Mutating a minibinder against Vibrio phosphoenolpyruvate protein kinase

The target is phosphoenolpyruvate protein kinase from Vibrio, possibly just one domain of it: MPTSELKSTSRKTTLSDFISTAKTPSILKRSIKVAAIVGTVLMMINHGDALFAGQVESERVLKILLTYMVPFCVSTQASVSATLAMRKSA

The starting binder has 93 residues: EEQEEESQLEKRNAVRRFLAVLRPFLEKLQRRRRRRRRRRRPDPEDPEDDAEAEVMVATFEAVARRLESGDVSPPSVVAAAAALEEGIALFDA

This is the structural model for those sequences.
């Protein structure tokens, strides 16, 4: 029995389950809420002075986008990983 | 020299306001985790409660390191505290 069956099953579980679970409405809703809270706090700390001065250039827009995208992705990954861990235990 | 001391006082006061808003919120999250753990019934619809707290704790620890470096202005910290207050209200809704 080749080990390719184990690789195929593991790879299928990792990619397919992550994408499918990430689409779960409850996870998306909570990740958006976390990103809004954390991202806005970070944006004020990191970019507040520039925003108050009206200095909004393309590089800063990208940095602000990343300020929201990172906590969104991290929260989604954490929620998906916790969900998959519970399914595996079950 | 006097201006430097007043600037440090403003920064310290702004940081204290931020932490005063943050500390009760983190305690609330940790109390909710303890109650859910006692039920001993993992709910797939609510795995985010633990992940949510971990993301917020990690992020706010990074913020504290940023404030420690002193590369922040008091108006930015005050705005961040206001954003946190609004975020807590959104979280509770």
């Amino acid at each position: 029995m080749p080990t390719s069956e184990l690789k195929s099953t593991s790879r299928k579980t990792t990619l397919s389950d992550f994408i499918s679970t990430a689409k779960t409405p409850s996870i998306l809703k909570r990740s958006i809420k976390v990103a809004a809270i954390v991202g806005t706090v970070l944006m004020m700390i990191n970019h507040g002075d520039a925003l108050f001065a009206g200095q909004v250039e393309s590089e800063r827009v990208l940095k602000i986008l990343l300020t929201y995208m990172v906590p969104f992705c991290v929260s989604t990954q954490a929620s998906v990983s916790a969900t998959l861990a519970m399914r595996k235990s079950a | 020299e006097e201006q430097e001391e007043e600037s440090q006082l403003e920064k310290r006061n702004a940081v204290r306001r931020f932490l005063a808003v943050l500390r009760p919120f983190l305690e609330k999250l940790q109390r909710r985790r303890r109650r859910r753990r006692r039920r001993r019934r993992p709910d797939p619809e609510d795995p985010e409660d633990d992940a949510e707290a971990e993301v917020m704790v990690a992020t706010f620890e990074a913020v504290a390191r940023r404030l420690e470096s002193g590369d922040v202005s008091p108006p930015s910290v005050v705005a961040a505290a206001a954003a946190l207050e609004e975020g807590i209200a959104l979280f509770d809704a």

The target site is helical. It has a hydrophobic stretch formed by V34, I37, V38, V41, L42, M44 and I45, with positively charged R30 and K33 at one end and N46, D49 and F52 at the other. Target V74, S75, A78, S79 and M86 extend the surface. The binder meets it mainly through helices 2 and 3.

Every structure and effect here comes from computational prediction rather than measurement. Each variant is made from, and compared with, the best design so far, called the incumbent.

Q: What do V63L and A79L together do to binding?

A: Nothing notable; predicted binding holds steady. In helix 2, L63 keeps valine's contact with target I45 and also reaches L42. In helix 3, L79 keeps alanine's contact with target M44 and adds G48, while binder P47 loses target A82. Both positions seem to have room for leucine, without clear benefit. The starting design remains the incumbent.

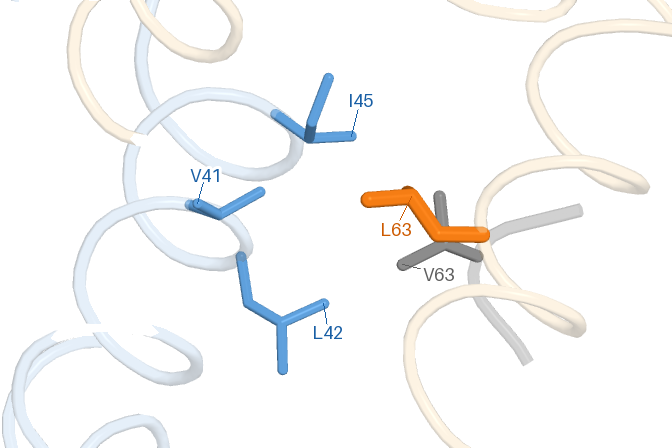
V63L beside target V41, L42 and I45, with the old side chain in gray, the new one in orange and target residues in blue. Throughout, dashed lines are the polar contacts of just the one model drawn; the text goes by what most predictions agree on, which may be fewer bonds.

Q: Do F18Y, E48Q and A80Q help or harm binding?

A: They harm it greatly in the prediction and are discarded. In the incumbent, F18 of helix 1 touches target V41, E48 of helix 2 forms a salt bridge with target R30, and A80 of helix 3 rests on target I45. The variant cannot be placed reliably. Adding polar groups at two hydrophobic contacts is a plausible cause, but no single mutation can be blamed.

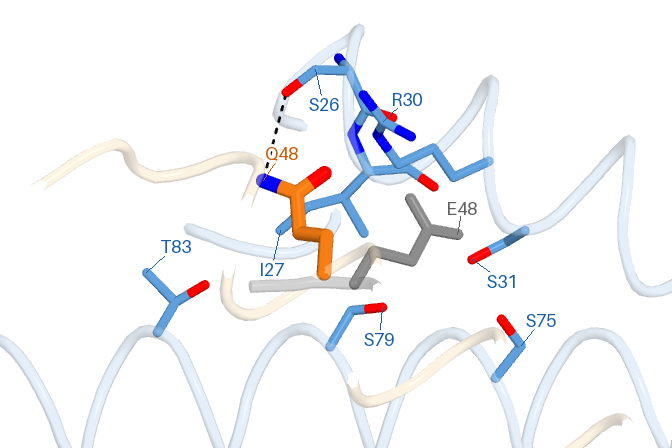
E48Q among target residues including I27, R30 and S79.

Q: Is binding better after M56Q, or not?

A: It is predicted to be far worse, so methionine stays. M56, in helix 2, lies against target V34 and I37, and with glutamine no dependable complex emerges. The two side chains are similar in length, which suggests that the trouble is putting a polar amide against hydrocarbon that offers it no hydrogen bonds.

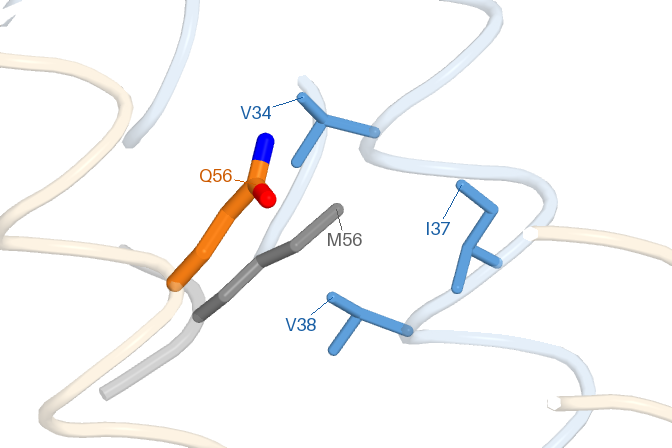
M56Q beside target V34, I37 and V38.

Q: How do D43V, E52D and P75F affect binding?

A: They impair predicted binding, and none is kept. Originally, loop residue D43 grazes target M86, E52 in helix 2 touches target V34, and P75 in helix 3 meets target F52. The variant's position on the target is uncertain, so contacts cannot tell us which change matters.

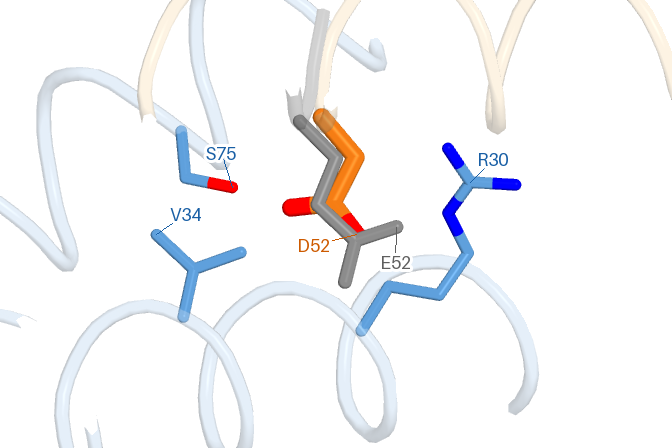
E52D with target R30, V34 and S75.

Q: Would F18L hurt the binder's grip on the target?

A: Yes, it is expected to weaken binding. F18 reaches from helix 1 to target V41, whereas the leucine variant has no trustworthy docked arrangement. Leucine is also hydrophobic, so the ring's size or shape probably matters, either at the interface or in supporting the binder's fold. F18 stays.

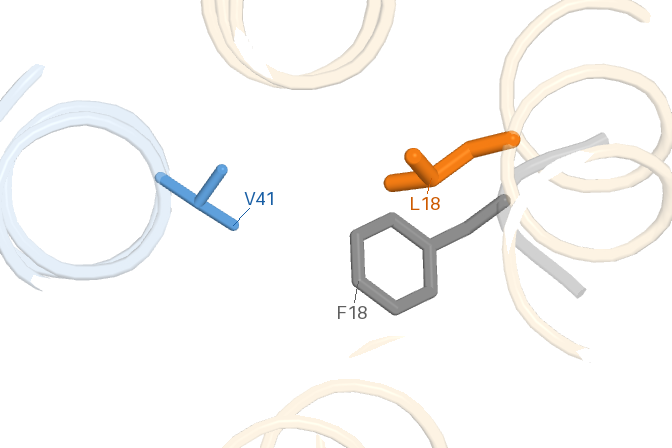
F18L next to target V41.

Q: Does E48V favour binding or disfavour it?

A: It favours binding in the prediction. E48 touches target R30 and S79 and forms a salt bridge with that arginine. V48 keeps only the packing against R30, but binder E45, a turn away, now makes a salt bridge to it. Valine may suit the arginine's hydrocarbon stem while the neighbour pairs with its charge. This variant becomes the incumbent.

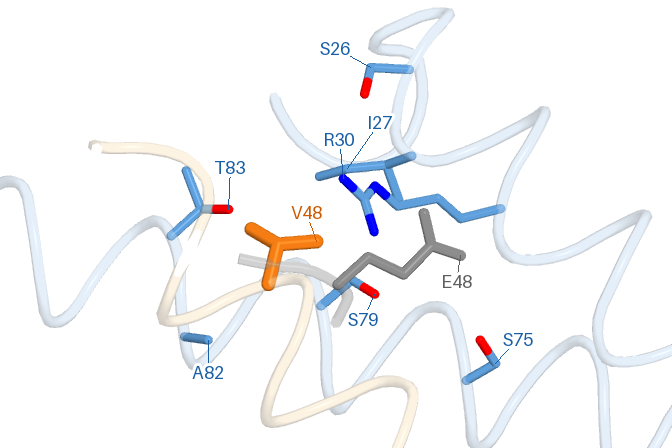
E48V with nearby target residues including I27, R30 and S79.

Q: What does P44E do to binding?

A: It weakens predicted binding and is dropped. Loop residue P44 only brushes target M86, and glutamate finds no lasting partner. Elsewhere, binder E45 and E52 lose their salt bridges to target R30, while binder D46 gains one and V48 reaches target I27. Proline's rigidity may help arrange the acidic residues that follow it.

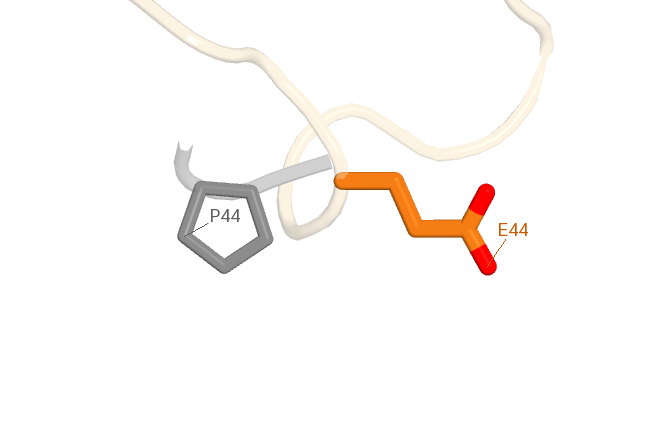
P44E, with the old binder laid onto the new pose and no target residue close enough to draw.

Q: Plainly, does E52D alone help or harm binding?

A: It harms computed binding, so the incumbent stands. Like glutamate, D52 pairs with target R30 and touches V34, and it adds hydrogen bonds to target S75 and S79. Binder M56 loses target I37. These contacts do not readily explain the decline; extra hydrogen bonds are no guarantee of improvement.

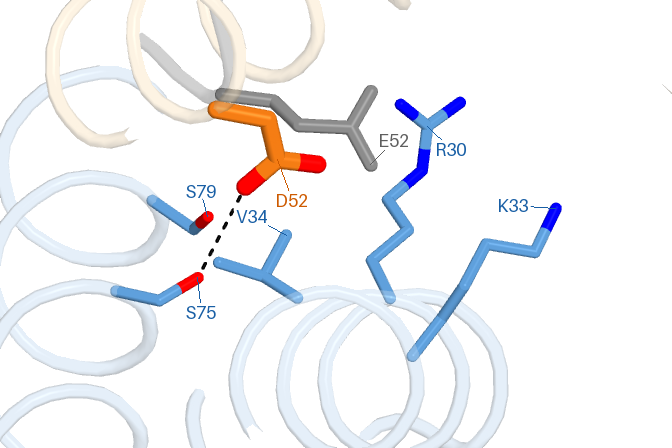
E52D among target R30, K33, V34, S75 and S79.

Q: Is binding better after E52N, S73P and L90I, or not?

A: Better, yes, as modelled, and all three enter the incumbent. N52 gives up the salt bridge to target R30, keeps V34, and hydrogen bonds to target S75 and S79. In the loop, P73 rests against target D49, replacing serine's hydrogen bond. In helix 3, I90 touches target K33 more lightly than leucine does. Binder E45 and V72 gain packing with target R30 and I45 respectively, while binder M56 and T59 lose target I37 and V38.

A neutral amide may suit the two serines better than aspartate does, since a charge is costly to bury. Proline may also stiffen the loop, and these effects cannot be separated.

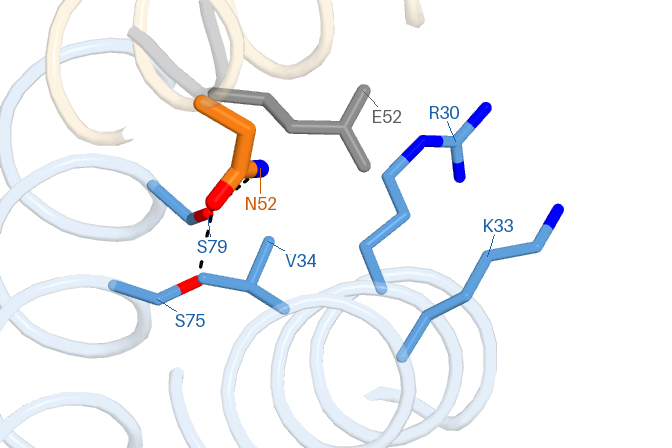
E52N among target R30, K33, V34, S75 and S79.

Q: What effect do S76Q and L84E have on binding?

A: They severely impair predicted binding and are set aside. Both lie in helix 3, where S76 hydrogen bonds to target D49 and L84 covers target I37 and V41. No reliable complex is found for the variant. A charge against that hydrophobic patch is a likely cause, though the longer side chain at 76 may contribute.

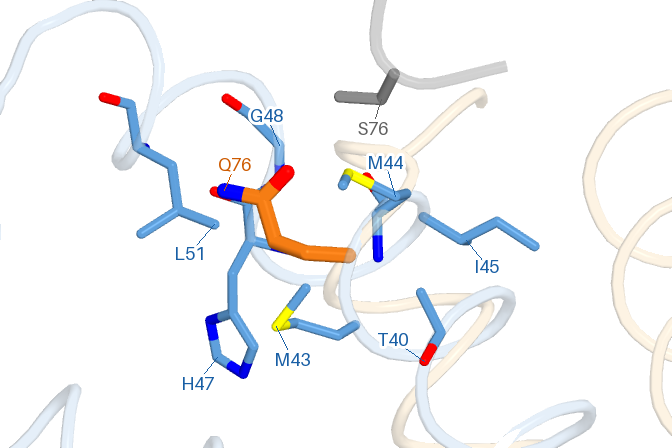
S76Q, with the variant laid onto the earlier design's pose, near target residues including M44, I45 and G48.

Q: Would the variant with Q3H and S76N hurt the binder's grip?

A: No, it is predicted to improve it, and both mutations are carried forward. Position 3, in helix 1, has no stable target contact before or after. N76 retains serine's hydrogen bonds to target D49, adds one to the backbone of target I45, and nestles against target I45, G48 and D49. Binder P73 and P75 lose their contacts with target D49 and F52. Asparagine's fit is the more obvious explanation, although it is not tested alone.

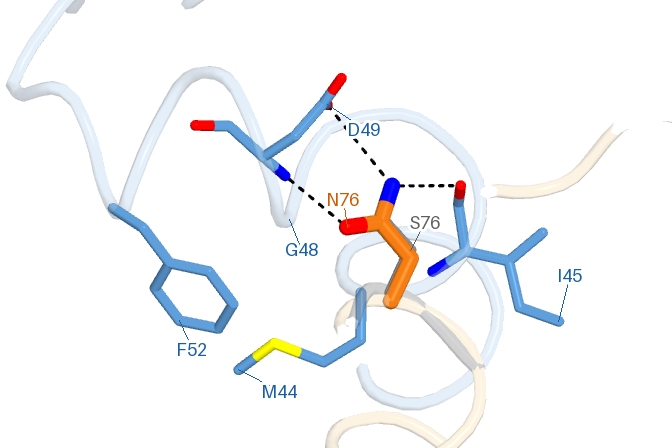
S76N with target M44, I45, G48, D49 and F52.

Q: Do P44E and F91Q favour binding or disfavour it?

A: They strongly disfavour it in the prediction, and neither is kept. Position 44 grazes target M86 either way. In helix 3, F91 lies against target K33, whereas Q91 only skims K33 and I37. Among other shifts, binder F25 loses target I37 and binder R66 loses its hydrogen bond to target N46. Removing the ring from the lysine's stem may matter, but P44E is already unfavourable alone in an earlier incumbent.

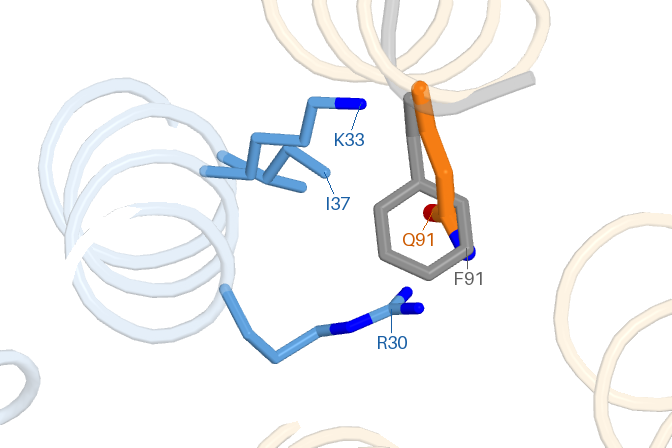
F91Q near target R30, K33 and I37.

Q: What do M56F, F60L and A80V do to binding?

A: They greatly weaken predicted binding, leaving the incumbent in place. There, M56 touches target V34, F60 in helix 2 spans target I37, V38 and V41, and A80 meets target I45. The variant has no convincing placement. All three replacements are hydrophobic, which suggests that this surface requires the matching shape as well.

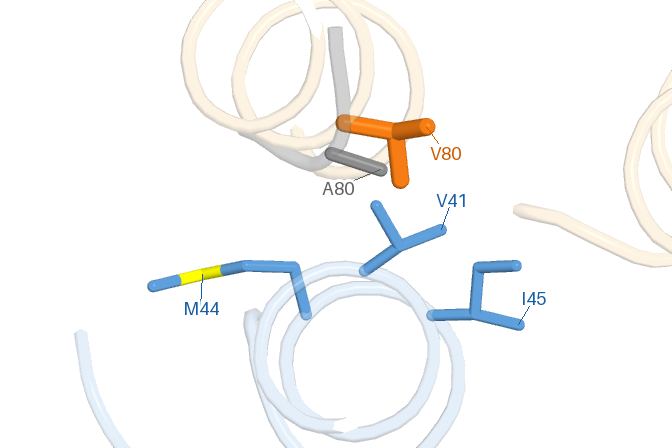
A80V beside target V41, M44 and I45.

Q: Do F60W, A79S and L84Q help or harm?

A: They harm modelled binding badly and are rejected. In the incumbent, F60 and L84 share target I37 and V41, while A79 touches target M44 and F52. The new contacts are unknown because the predicted complex is unreliable. Tryptophan may crowd the patch, and serine and glutamine bring polar groups to nonpolar partners.

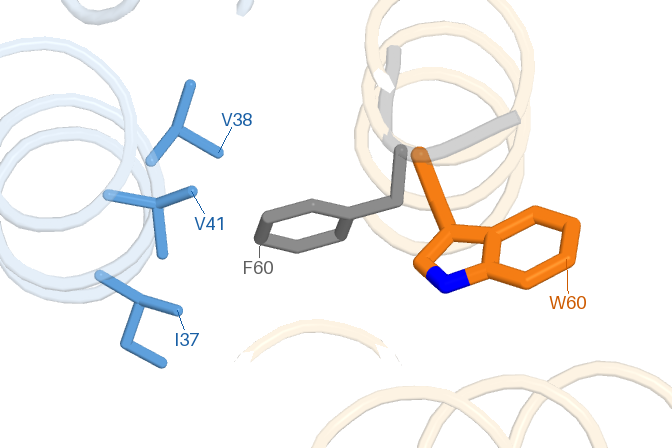
F60W with target I37, V38 and V41.

Q: Is binding better after E45D, V48I and A82S, or not?

A: Not better; it is predicted to be about the same, and the incumbent is retained. D45 preserves glutamate's packing and salt bridge with target R30. I48 keeps valine's contacts with target R30 and S79 and adds I27. Position 82, in helix 3, has no consistent target partner as either residue. The region around R30 appears to tolerate substitutions that conserve chemistry.

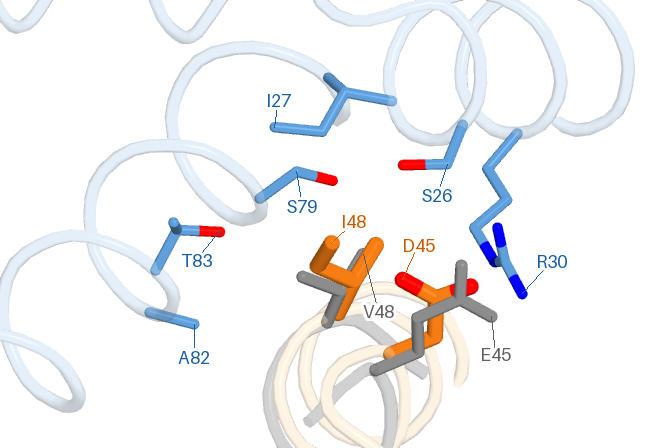
V48I and E45D with target residues including I27, R30 and S79.

Q: How does binding respond to E45D with A80L?

A: It is sharply impaired in the prediction, so neither is adopted. D45 again keeps its contacts with target R30. L80 reaches target V41 and M44 as well as alanine's partner I45, but binder R66 loses its hydrogen bond to target N46, binder L67 loses target I45, and binder N76 loses its bond to that residue's backbone. Since E45D is tolerated in the previous variant, leucine is the likelier cause, perhaps by wedging the helices apart.

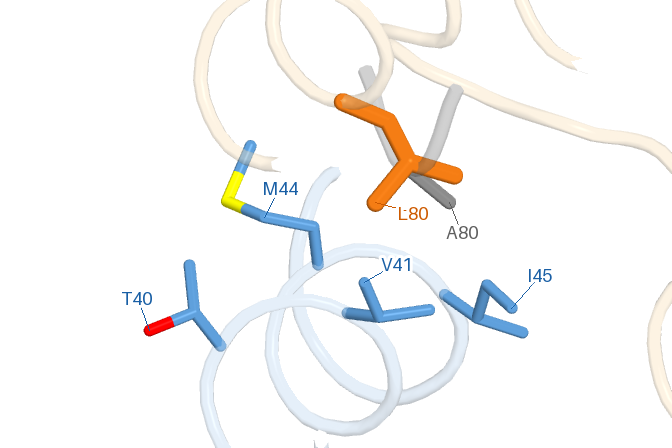
A80L beside target T40, V41, M44 and I45.

Q: Would V63A hurt the binder's grip on the target?

A: No, binding is expected to hold steady. Valine and alanine both make only glancing contact with target L42 and I45. Other contacts shift both ways: binder T59 gains target V38, for example, while binder F25 and L84 lose target I37. Together with the earlier leucine variant, this suggests that size matters little at 63. The incumbent keeps valine.

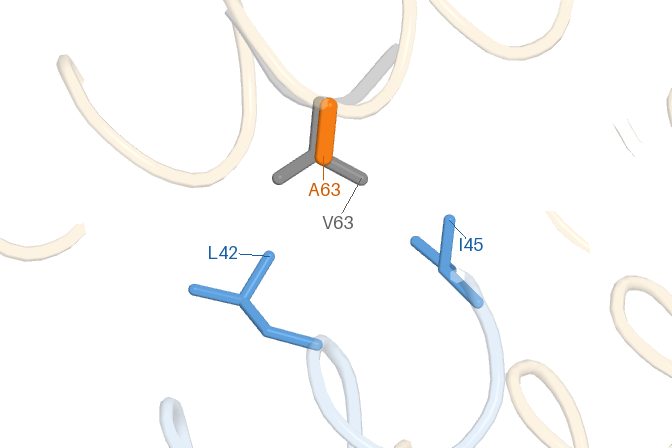
V63A near target L42 and I45.

The best design overall carries Q3H, E48V, E52N, S73P, S76N and L90I. Its interface is confidently modelled, and it is predicted to bind far better than the starting design.

Its sequence is: EEHEEESQLEKRNAVRRFLAVLRPFLEKLQRRRRRRRRRRRPDPEDPVDDANAEVMVATFEAVARRLESGDVPPPNVVAAAAALEEGIAIFDA

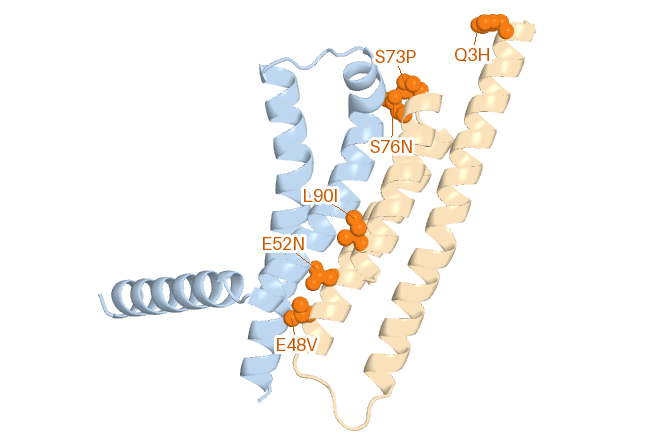
The whole final complex, with the target in pale blue, the binder in pale orange and side chains that differ from the start as orange spheres.

For this target, the predictions favour a closely fitted hydrophobic centre: binder F18, M56, F60 and L84 against target V34, I37, V38 and V41, and a small alanine at 80 against target I45. Every variant that enlarges position 80 fares far worse, though each carries other mutations. Binder F91 against target K33 also appears worth keeping.

Around that centre, they favour a branched hydrophobic residue at binder 48 with an acid at 45, both facing target R30. The better designs also place asparagine at 52, bonding to target S75 and S79, and at 76, bonding to target D49 and the I45 backbone, although neither is tested alone. Binder position 63 is permissive. The predictions argue against polar or charged groups in the hydrophobic centre, extra bulk at 80, leucine at 18, aspartate at 52, and glutamate in place of the loop proline at 44.